Student: A methionine sits in a loop of this target, a cupin type-2 domain-containing protein from Haloferax sulfurifontis, and a nanobody is modelled against it.

The target sequence is MVEHAALADLPPVMHASVFETDRPKTVRLRLEAGDEVPAHSHPGFDIVFHVVDGRMELTLDGETHEVAAGELMRFGGDRDISPRAPVDCSAVLVFAPTADD

The starting nanobody is QVQLQESGGGLVQAGGSLRLSCAASGRTYSIYLMGWFRQAPGKEREFVAAIEWSGGSTKYVDSVKGRFTISRDNSKNTVYLEMNSLKPEDTAVYYCGALIIFGLDPYDPEKYHYWGQGTQVTVSS

A model of the two together, with the target as the first chain:
């Protein structure tokens, strides 16, 4: 099955599912200036984090990374993850299941 | 912050129906998923149903499938639990909860970030 979505059509909520499939799960994260997502983890997944508007401060295990529009990060979901918005911003996140070796 | 207020509980005879409402206010855009839980005296809070705030995905505990329906009206920031064919074992305080982080286990009450005060449902035999 092929799904197609436009980010502009997503509802104005913090976490919007981009596709119906969860393999891989794709989420648009939208934050208003001053918003912070509490620290959390996604064990069993690797995460591609793509900022599309504004900029975000992404704290991973206590270390903060600034990610600007057009930039991506990839990291393991077993970390403590806390995005924060210094300005209105949005990102697309892809959650890829980790393989067993 | 998110505030949640349940309503619609009451006393009903077995076989009857009730509709619970959970009105959300505050930073409602931060909600990923809303869930209903229930707690009978002397028991742990147990999962009943959940619905994604902006999607169509729903989940139910097996004991309520076919009898309970969760739904939402985003224009009113409200989630509903329609409870049909009620049984005495459905008697509990029903709580709505809001989960603001994607991917956390919606069945686990400890993963939810905000809770209402609860509404009592009593089903008499």
């Amino acid at each position: 099955m092929v799904e197609h979505a436009a980010l502009a059509d997503l509802p104005p909520v913090m976490h919007a599912s981009v596709f119906e499939t969860d393999r891989p799960k794709t989420v648009r994260l939208r934050l208003e200036a001053g918003d912070e997502v509490p620290a959390h983890s996604h064990p069993g997944f690797d995460i591609v984090f793509h900022v599309v508007d504004g900029r975000m401060e992404l704290t991973l295990d206590g270390e903060t990374h600034e990610v600007a529009a057009g930039e991506l990060m990839r990291f393991g979901g077993d970390r403590d993850i806390s995005p924060r918005a210094p300005v209105d911003c949005s990102a697309v996140l892809v959650f890829a299941p980790t393989a067993d070796d | 912050q998110v505030q949640l207020q349940e309503s619609g509980g009451g006393l009903v005879q077995a076989g009857g129906s009730l509709r619970l409402s959970c009105a959300a206010s505050g930073r409602t855009y931060s909600i990923y998923l809303m869930g209903w839980f229930r707690q009978a005296p002397g028991k742990e809070r147990e999962f009943v149903a959940a619905i994604e705030w902006s999607g169509g995905s729903t989940k139910y505990v097996d004991s309520v499938k076919g009898r309970f329906t969760i739904s939402r009206d985003n224009s009113k920031n409200t989630v509903y639990l329609e409870m049909n064919s009620l049984k005495p074992e459905d008697t509990a305080v029903y709580y709505c909860g809001a989960l603001i982080i994607f991917g956390l286990d919606p069945y686990d009450p400890e993963k939810y970030h905000y809770w209402g005060q609860g509404t009592q449902v009593t089903v008499s035999s």

Numbering runs sequentially along each chain, with no antibody scheme. What surrounds that methionine, Met14?

Tutor: All structures and outcomes here come from computation, not measurement. The binder's CDR1 lies against Met14 through Tyr29 and Ser30, while its Arg27 forms a salt bridge with the target's Asp35. In CDR2, Glu52 pairs with the target's Lys25. In CDR3, Ile101 rests on the target's Val37, Pro38 and His40, and Phe102 on His15, Lys25, Val27 and Phe95.

Student: Is predicted binding lower or higher after G103T?

Tutor: Higher. The binder's Gly103 only grazes the target's His42, and threonine makes no lasting contact. Nearby, the binder's Leu104 gains packing on the target's Lys25 and Phe45, so threonine may help by restricting CDR3's shape. The gain comes despite Tyr29 leaving the target's Glu32, Phe102 leaving His15, and Glu52 approaching the like-charged Asp22. This mutant becomes the best design so far.

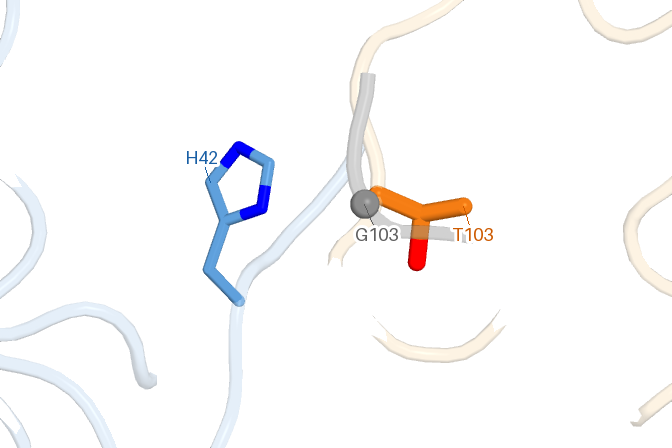
G103T beside the target's His42, with the old side chain gray, the new one orange and target residues blue. Dashes in these pictures mark polar contacts in a single prediction; the description keeps to bonds found in a majority of the models.

Student: Does I100V weaken the modelled interaction?

Tutor: No, it is essentially unaffected. The binder's Ile100 now only brushes the target's His15, and the shorter valine packs on Pro38. Either branched hydrophobic residue seems to fit. The swap is not kept.

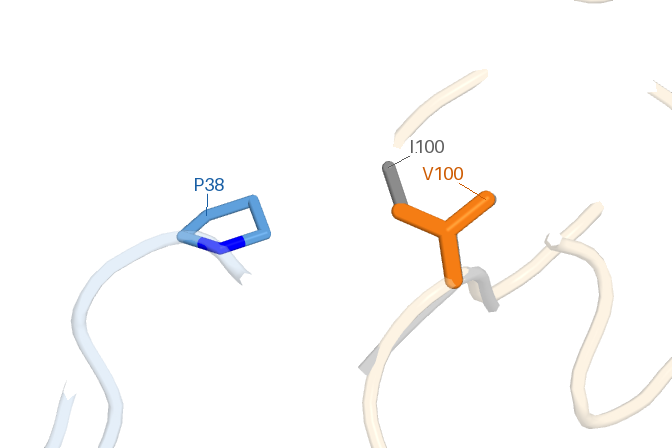
I100V with the target's Pro38.

Student: Is complex formation favoured or disfavoured by S54I+T103Q?

Tutor: Disfavoured, in the prediction. The binder's Ser54 lightly touches the target's Pro11, Val13 and His15 through Ser17, while Thr103 has no stable partner. The mutant cannot be placed reliably, so its contacts are unknown. Crowding at 54 or altered loop shape at 103 could be responsible.

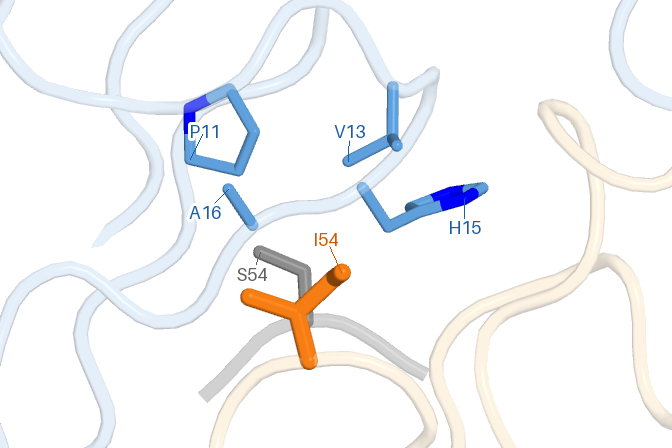
S54I with the target's Pro11, Val13, His15 and Ala16.

Student: Briefly, what is the expected effect of S54T?

Tutor: Essentially none. Threonine retains the hydroxyl and adds a methyl group, turning light contact into packing on the target's Pro11 and Val13. There appears to be room for it, but no reward, so serine stays.

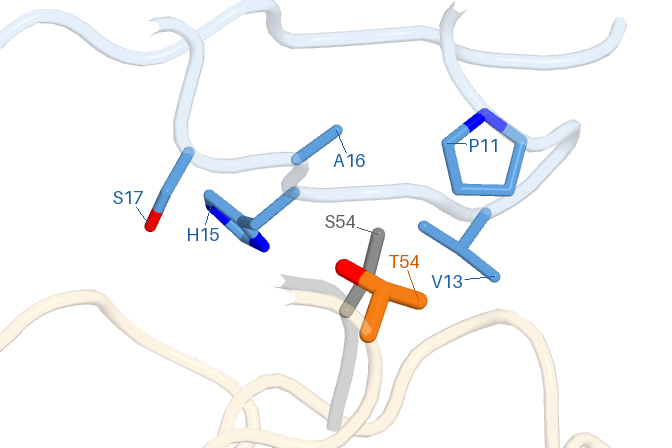
S54T with the target's Pro11, Val13, His15, Ala16 and Ser17.

Student: Does predicted binding fall or rise with S30I+I101L?

Tutor: Neither; it is much the same. The binder's Ile30 packs on the target's Met14 as serine does. Leu101 keeps the target's His40 but loses Pro38. Both swaps may be tolerated, or their effects may cancel. Neither is carried forward.

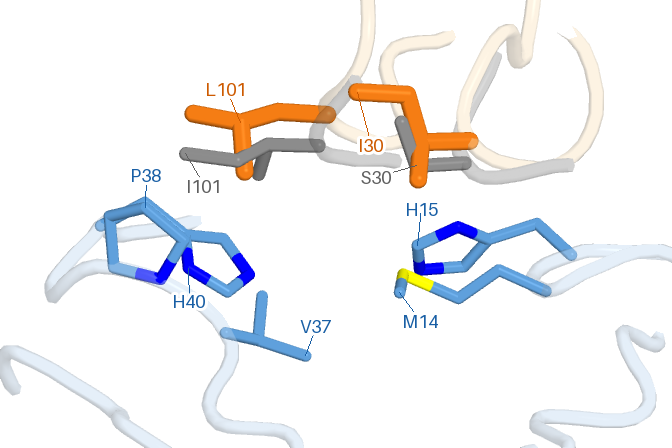
S30I+I101L with the target's Met14, His15, Val37, Pro38 and His40.

Student: Does Y29F+G56A weaken the computed interaction?

Tutor: Yes, it does. In the best design so far, the binder's Tyr29 packs on the target's Met14 and shares a backbone hydrogen bond with it, while Gly56 skims Glu20. The mutant's position is uncertain, and this pair alone cannot tell us which swap matters.

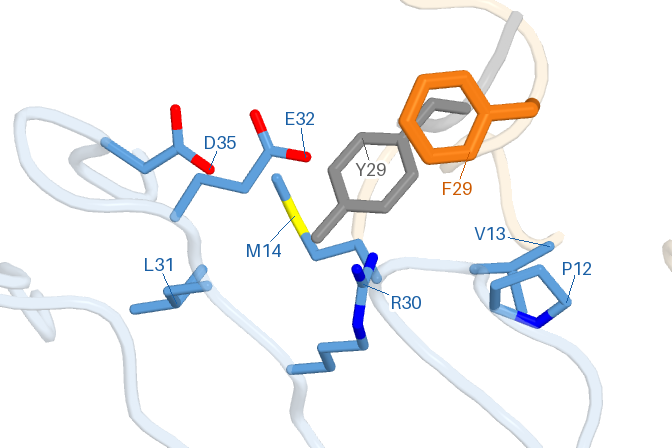
Y29F with the target's Pro12, Val13, Met14, Arg30, Leu31, Glu32 and Asp35.

Student: Is the complex favoured or disfavoured by Y29F alone?

Tutor: It is predicted to be disfavoured, again without a dependable structure, so this swap is enough to cause a loss. Phenylalanine retains the ring and backbone that meet the target's Met14 but lacks the hydroxyl. Tyrosine hydrogen-bonds to the target's Asp35 in the starting model, so a polar role is plausible, though the Met14 contacts do not explain the result.

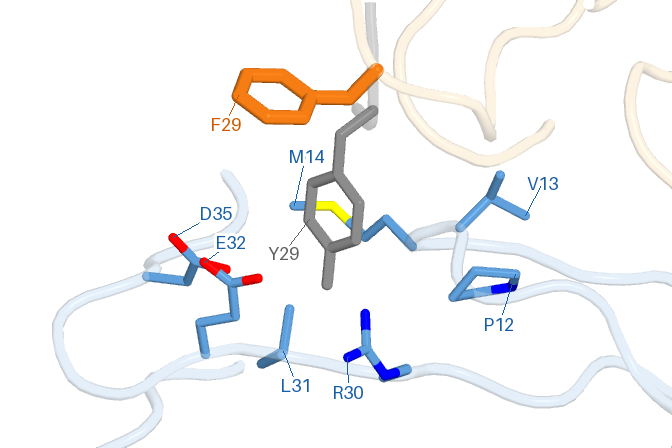
Y29F laid onto the earlier design's pose, with the target's Pro12 through Met14, Arg30 through Glu32, and Asp35.

Student: What effect should we expect from G56K?

Tutor: No appreciable effect is expected. The binder's Gly56 is at the fringe of the target's Glu20. Lysine might seem a natural partner for that acid, but it packs on Ser17 and forms no salt bridge. Glycine stays.

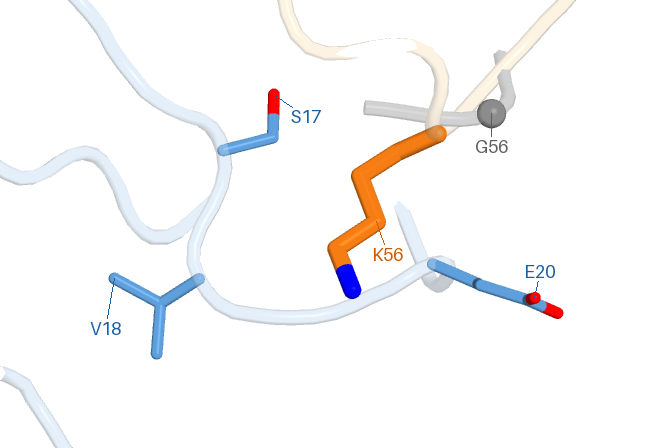
G56K with the target's Ser17, Val18 and Glu20.

Student: Is modelled binding lower or higher after E52N+F102H?

Tutor: Far lower. The binder's Glu52 hydrogen-bonds to the target's Ser17 and pairs with Lys25, though it also lies near Asp22. Phe102 packs on the target's Lys25, Val27, His42 and Phe95. The mutant removes a charge and makes a hydrophobic ring polar, and no trustworthy complex emerges. Either change could contribute.

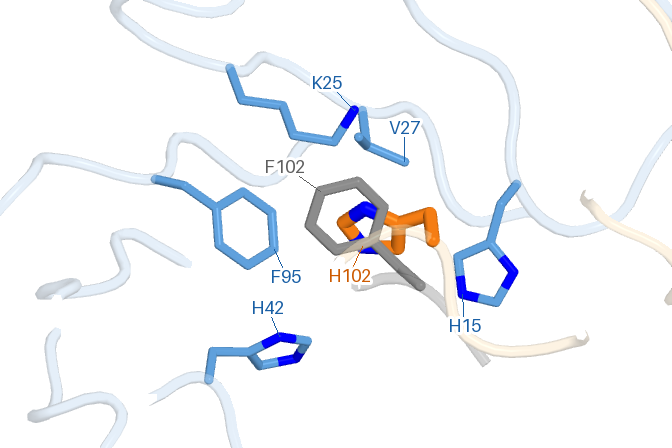
F102H with the target's His15, Lys25, Val27, His42 and Phe95.

Student: Does S30G+L104I weaken the predicted interaction?

Tutor: Yes. The binder's Ile104 retains leucine's packing on the target's Lys25 and Phe45, but Gly30 makes only faint contact with Met14 and His15, where serine packs on Met14. Lost packing and a floppier CDR1 are a plausible cause, although neither swap is tested alone.

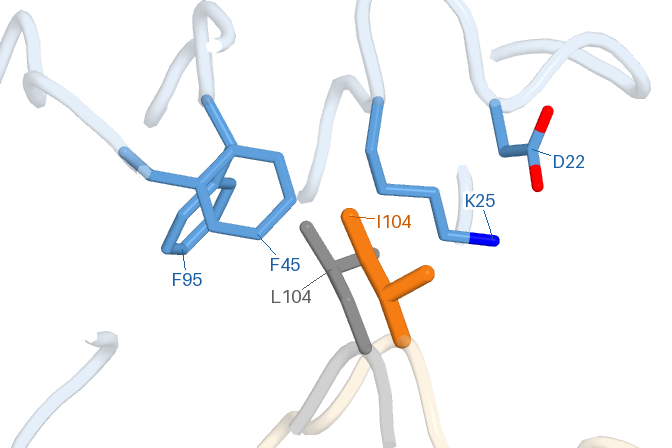
L104I with the target's Asp22, Lys25, Phe45 and Phe95.

Student: Is complex formation favoured or disfavoured by S30D+K59N?

Tutor: The prediction disfavours it and leaves the arrangement unresolved. Aspartate puts a charge where the binder's Ser30 meets the target's nonpolar Met14. Asparagine cannot preserve the salt bridge from the binder's Lys59 to the target's Asp22. Both could be costly.

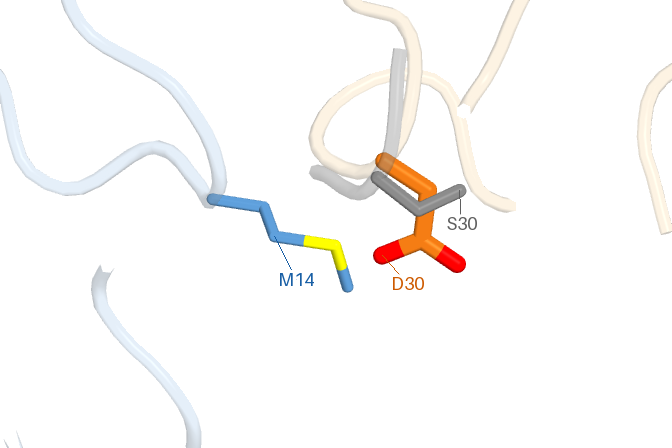
S30D with the target's Met14.

Student: In short, what is the expected effect of R27V+F102N?

Tutor: It is expected to diminish binding. Valine cannot replace the binder's Arg27 in its salt bridge to the target's Asp35, and asparagine removes the ring lying on Lys25, Val27, His42 and Phe95. With no reliable model of the mutant, I cannot divide the blame.

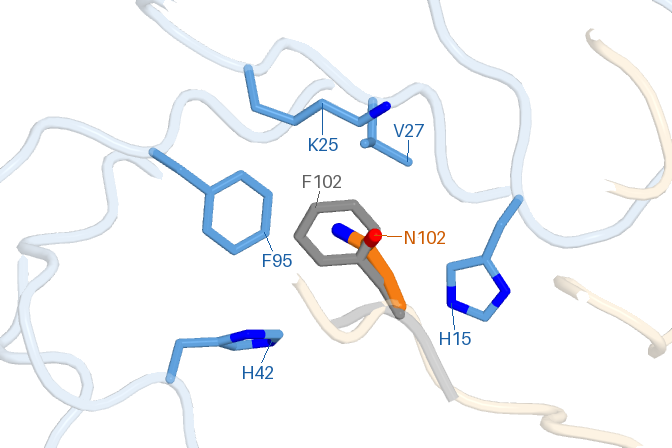
F102N with the target's His15, Lys25, Val27, His42 and Phe95.

Student: Is predicted binding lower or higher with W53L+F102H?

Tutor: Neither; essentially the same. The binder's Trp53 hardly reaches the target's Val13, and leucine finds no steady partner. His102 keeps the target's Val27, His42 and Phe95, exchanging Lys25 for His15, while the binder's Ser54 gains a hydrogen bond to Ser17's backbone. Histidine can therefore fit, which casts suspicion on E52N in the earlier pair. Neither swap is kept.

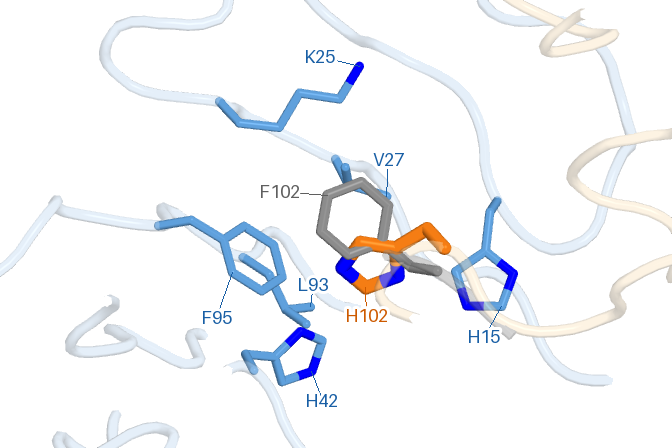
F102H with the target's His15, Lys25, Val27, His42, Leu93 and Phe95.

Student: Does E52Q+I100Q weaken the modelled interaction?

Tutor: Yes, and the mutant has no convincing placement. Glutamine at 52 could still hydrogen-bond to the target's Ser17 but cannot form the salt bridge with Lys25. Glutamine at 100 adds polarity near the target's His15. Both mutants that neutralize the binder's Glu52 lose ground, suggesting its charge matters, though each carries another swap.

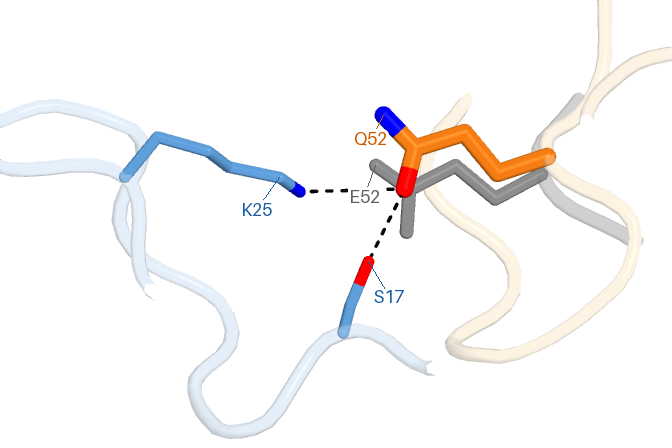
E52Q with the target's Ser17 and Lys25.

Student: Is the complex favoured or disfavoured by L104N?

Tutor: Neither, by the prediction. The binder's Asn104 keeps the target's Phe45 but loses Lys25. Its Ile101 also leaves Pro38, and Phe102 leaves Val27. New hydrogen bonds may compensate, from the binder's Tyr32 to Lys25 and from Ile100's backbone to His15. Leucine stays.

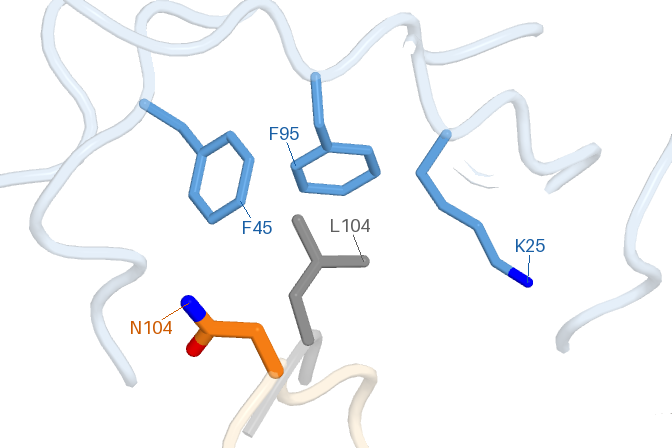
L104N with the target's Lys25, Phe45 and Phe95.

Student: What is the expected effect of I101V+F102T?

Tutor: It is expected to enhance binding greatly. The binder's Val101 keeps the target's Pro38 and His40 and adds Val37. Thr102 retains only Phe95 from phenylalanine's packing, but the binder's Ser30 and Ile100 gain backbone hydrogen bonds to the target's His15. Smaller branched side chains may let the loops settle closer, though the credit belongs to the pair. With G103T retained, this is now the best design so far.

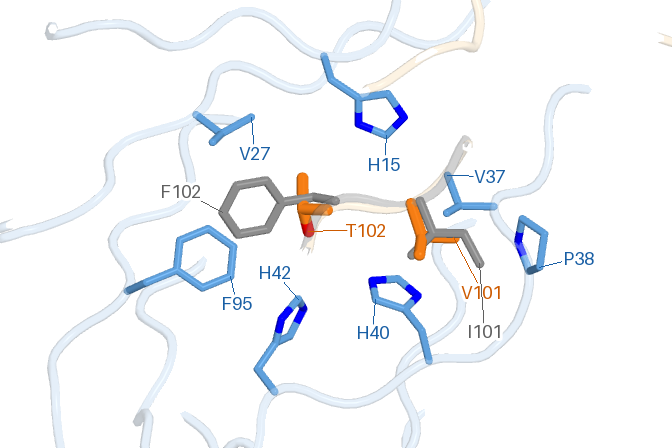
I101V+F102T with the target's His15, Val27, Val37, Pro38, His40, His42 and Phe95.

Student: Is computed binding lower or higher after Y32A+L104I?

Tutor: Higher. The binder's Ala32 packs on the target's His15 just as tyrosine does, and Ile104 keeps leucine's contacts with Lys25, Phe45 and Phe95. Unchanged partners do not explain the gain, though less bulk beside His15 might help. Both swaps are kept. L104I thus appears in both a losing and a winning pair, on different backgrounds, so its own contribution is unknown.

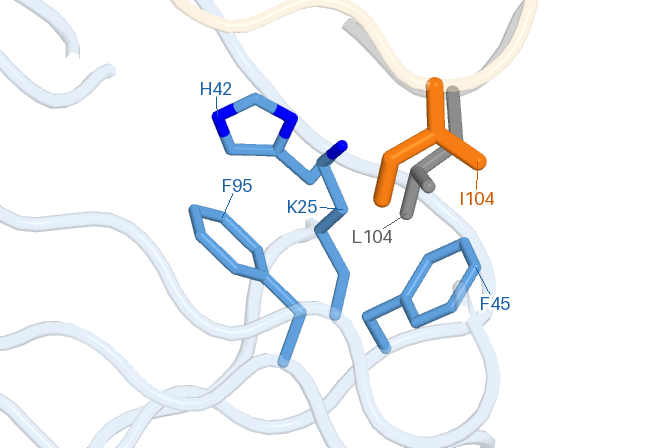
L104I with the target's Lys25, His42, Phe45 and Phe95.

Student: Which design is best overall?

Tutor: That last mutant, carrying Y32A+I101V+F102T+G103T+L104I. It is predicted to bind far better than the start, with a confidently modelled interface.

Its sequence is QVQLQESGGGLVQAGGSLRLSCAASGRTYSIALMGWFRQAPGKEREFVAAIEWSGGSTKYVDSVKGRFTISRDNSKNTVYLEMNSLKPEDTAVYYCGALIVTTIDPYDPEKYHYWGQGTQVTVSS

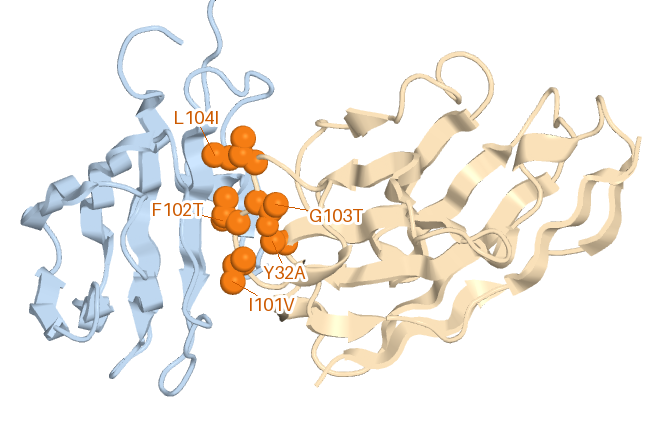
The whole final complex, with the target pale blue, the binder pale orange and side chains that differ from the start as orange spheres.

Student: What does this target want from a binder?

Tutor: In CDR1, the predictions favour tyrosine at 29, packing on the target's Pro12, Val13 and Met14, with its hydroxyl apparently important. An uncharged side chain suits 30, against Met14, and alanine suffices at 32, against His15.

They also favour keeping the charge pairs: the binder's Arg27 with the target's Asp35, Glu52 with Lys25, and Lys59 with Asp22. A small hydroxyl-bearing residue suits 54, whose backbone meets the target's Ser17.

In CDR3, they favour compact, branched side chains. The binder's Ile100 and Val101 cover the target's Pro38, with Val101 reaching Val37 and His40. Thr102 hydrogen-bonds to His15 and packs on Phe95, Thr103 probably shapes the loop, and Ile104 lies on Lys25, Phe45 and Phe95.

The clearest swap to avoid is Y29F. Glycine or aspartate at 30, loss of the salt bridges, isoleucine at 54, glutamine at 100 or 103, and asparagine at 102 also look unfavourable, but that evidence comes only from paired swaps.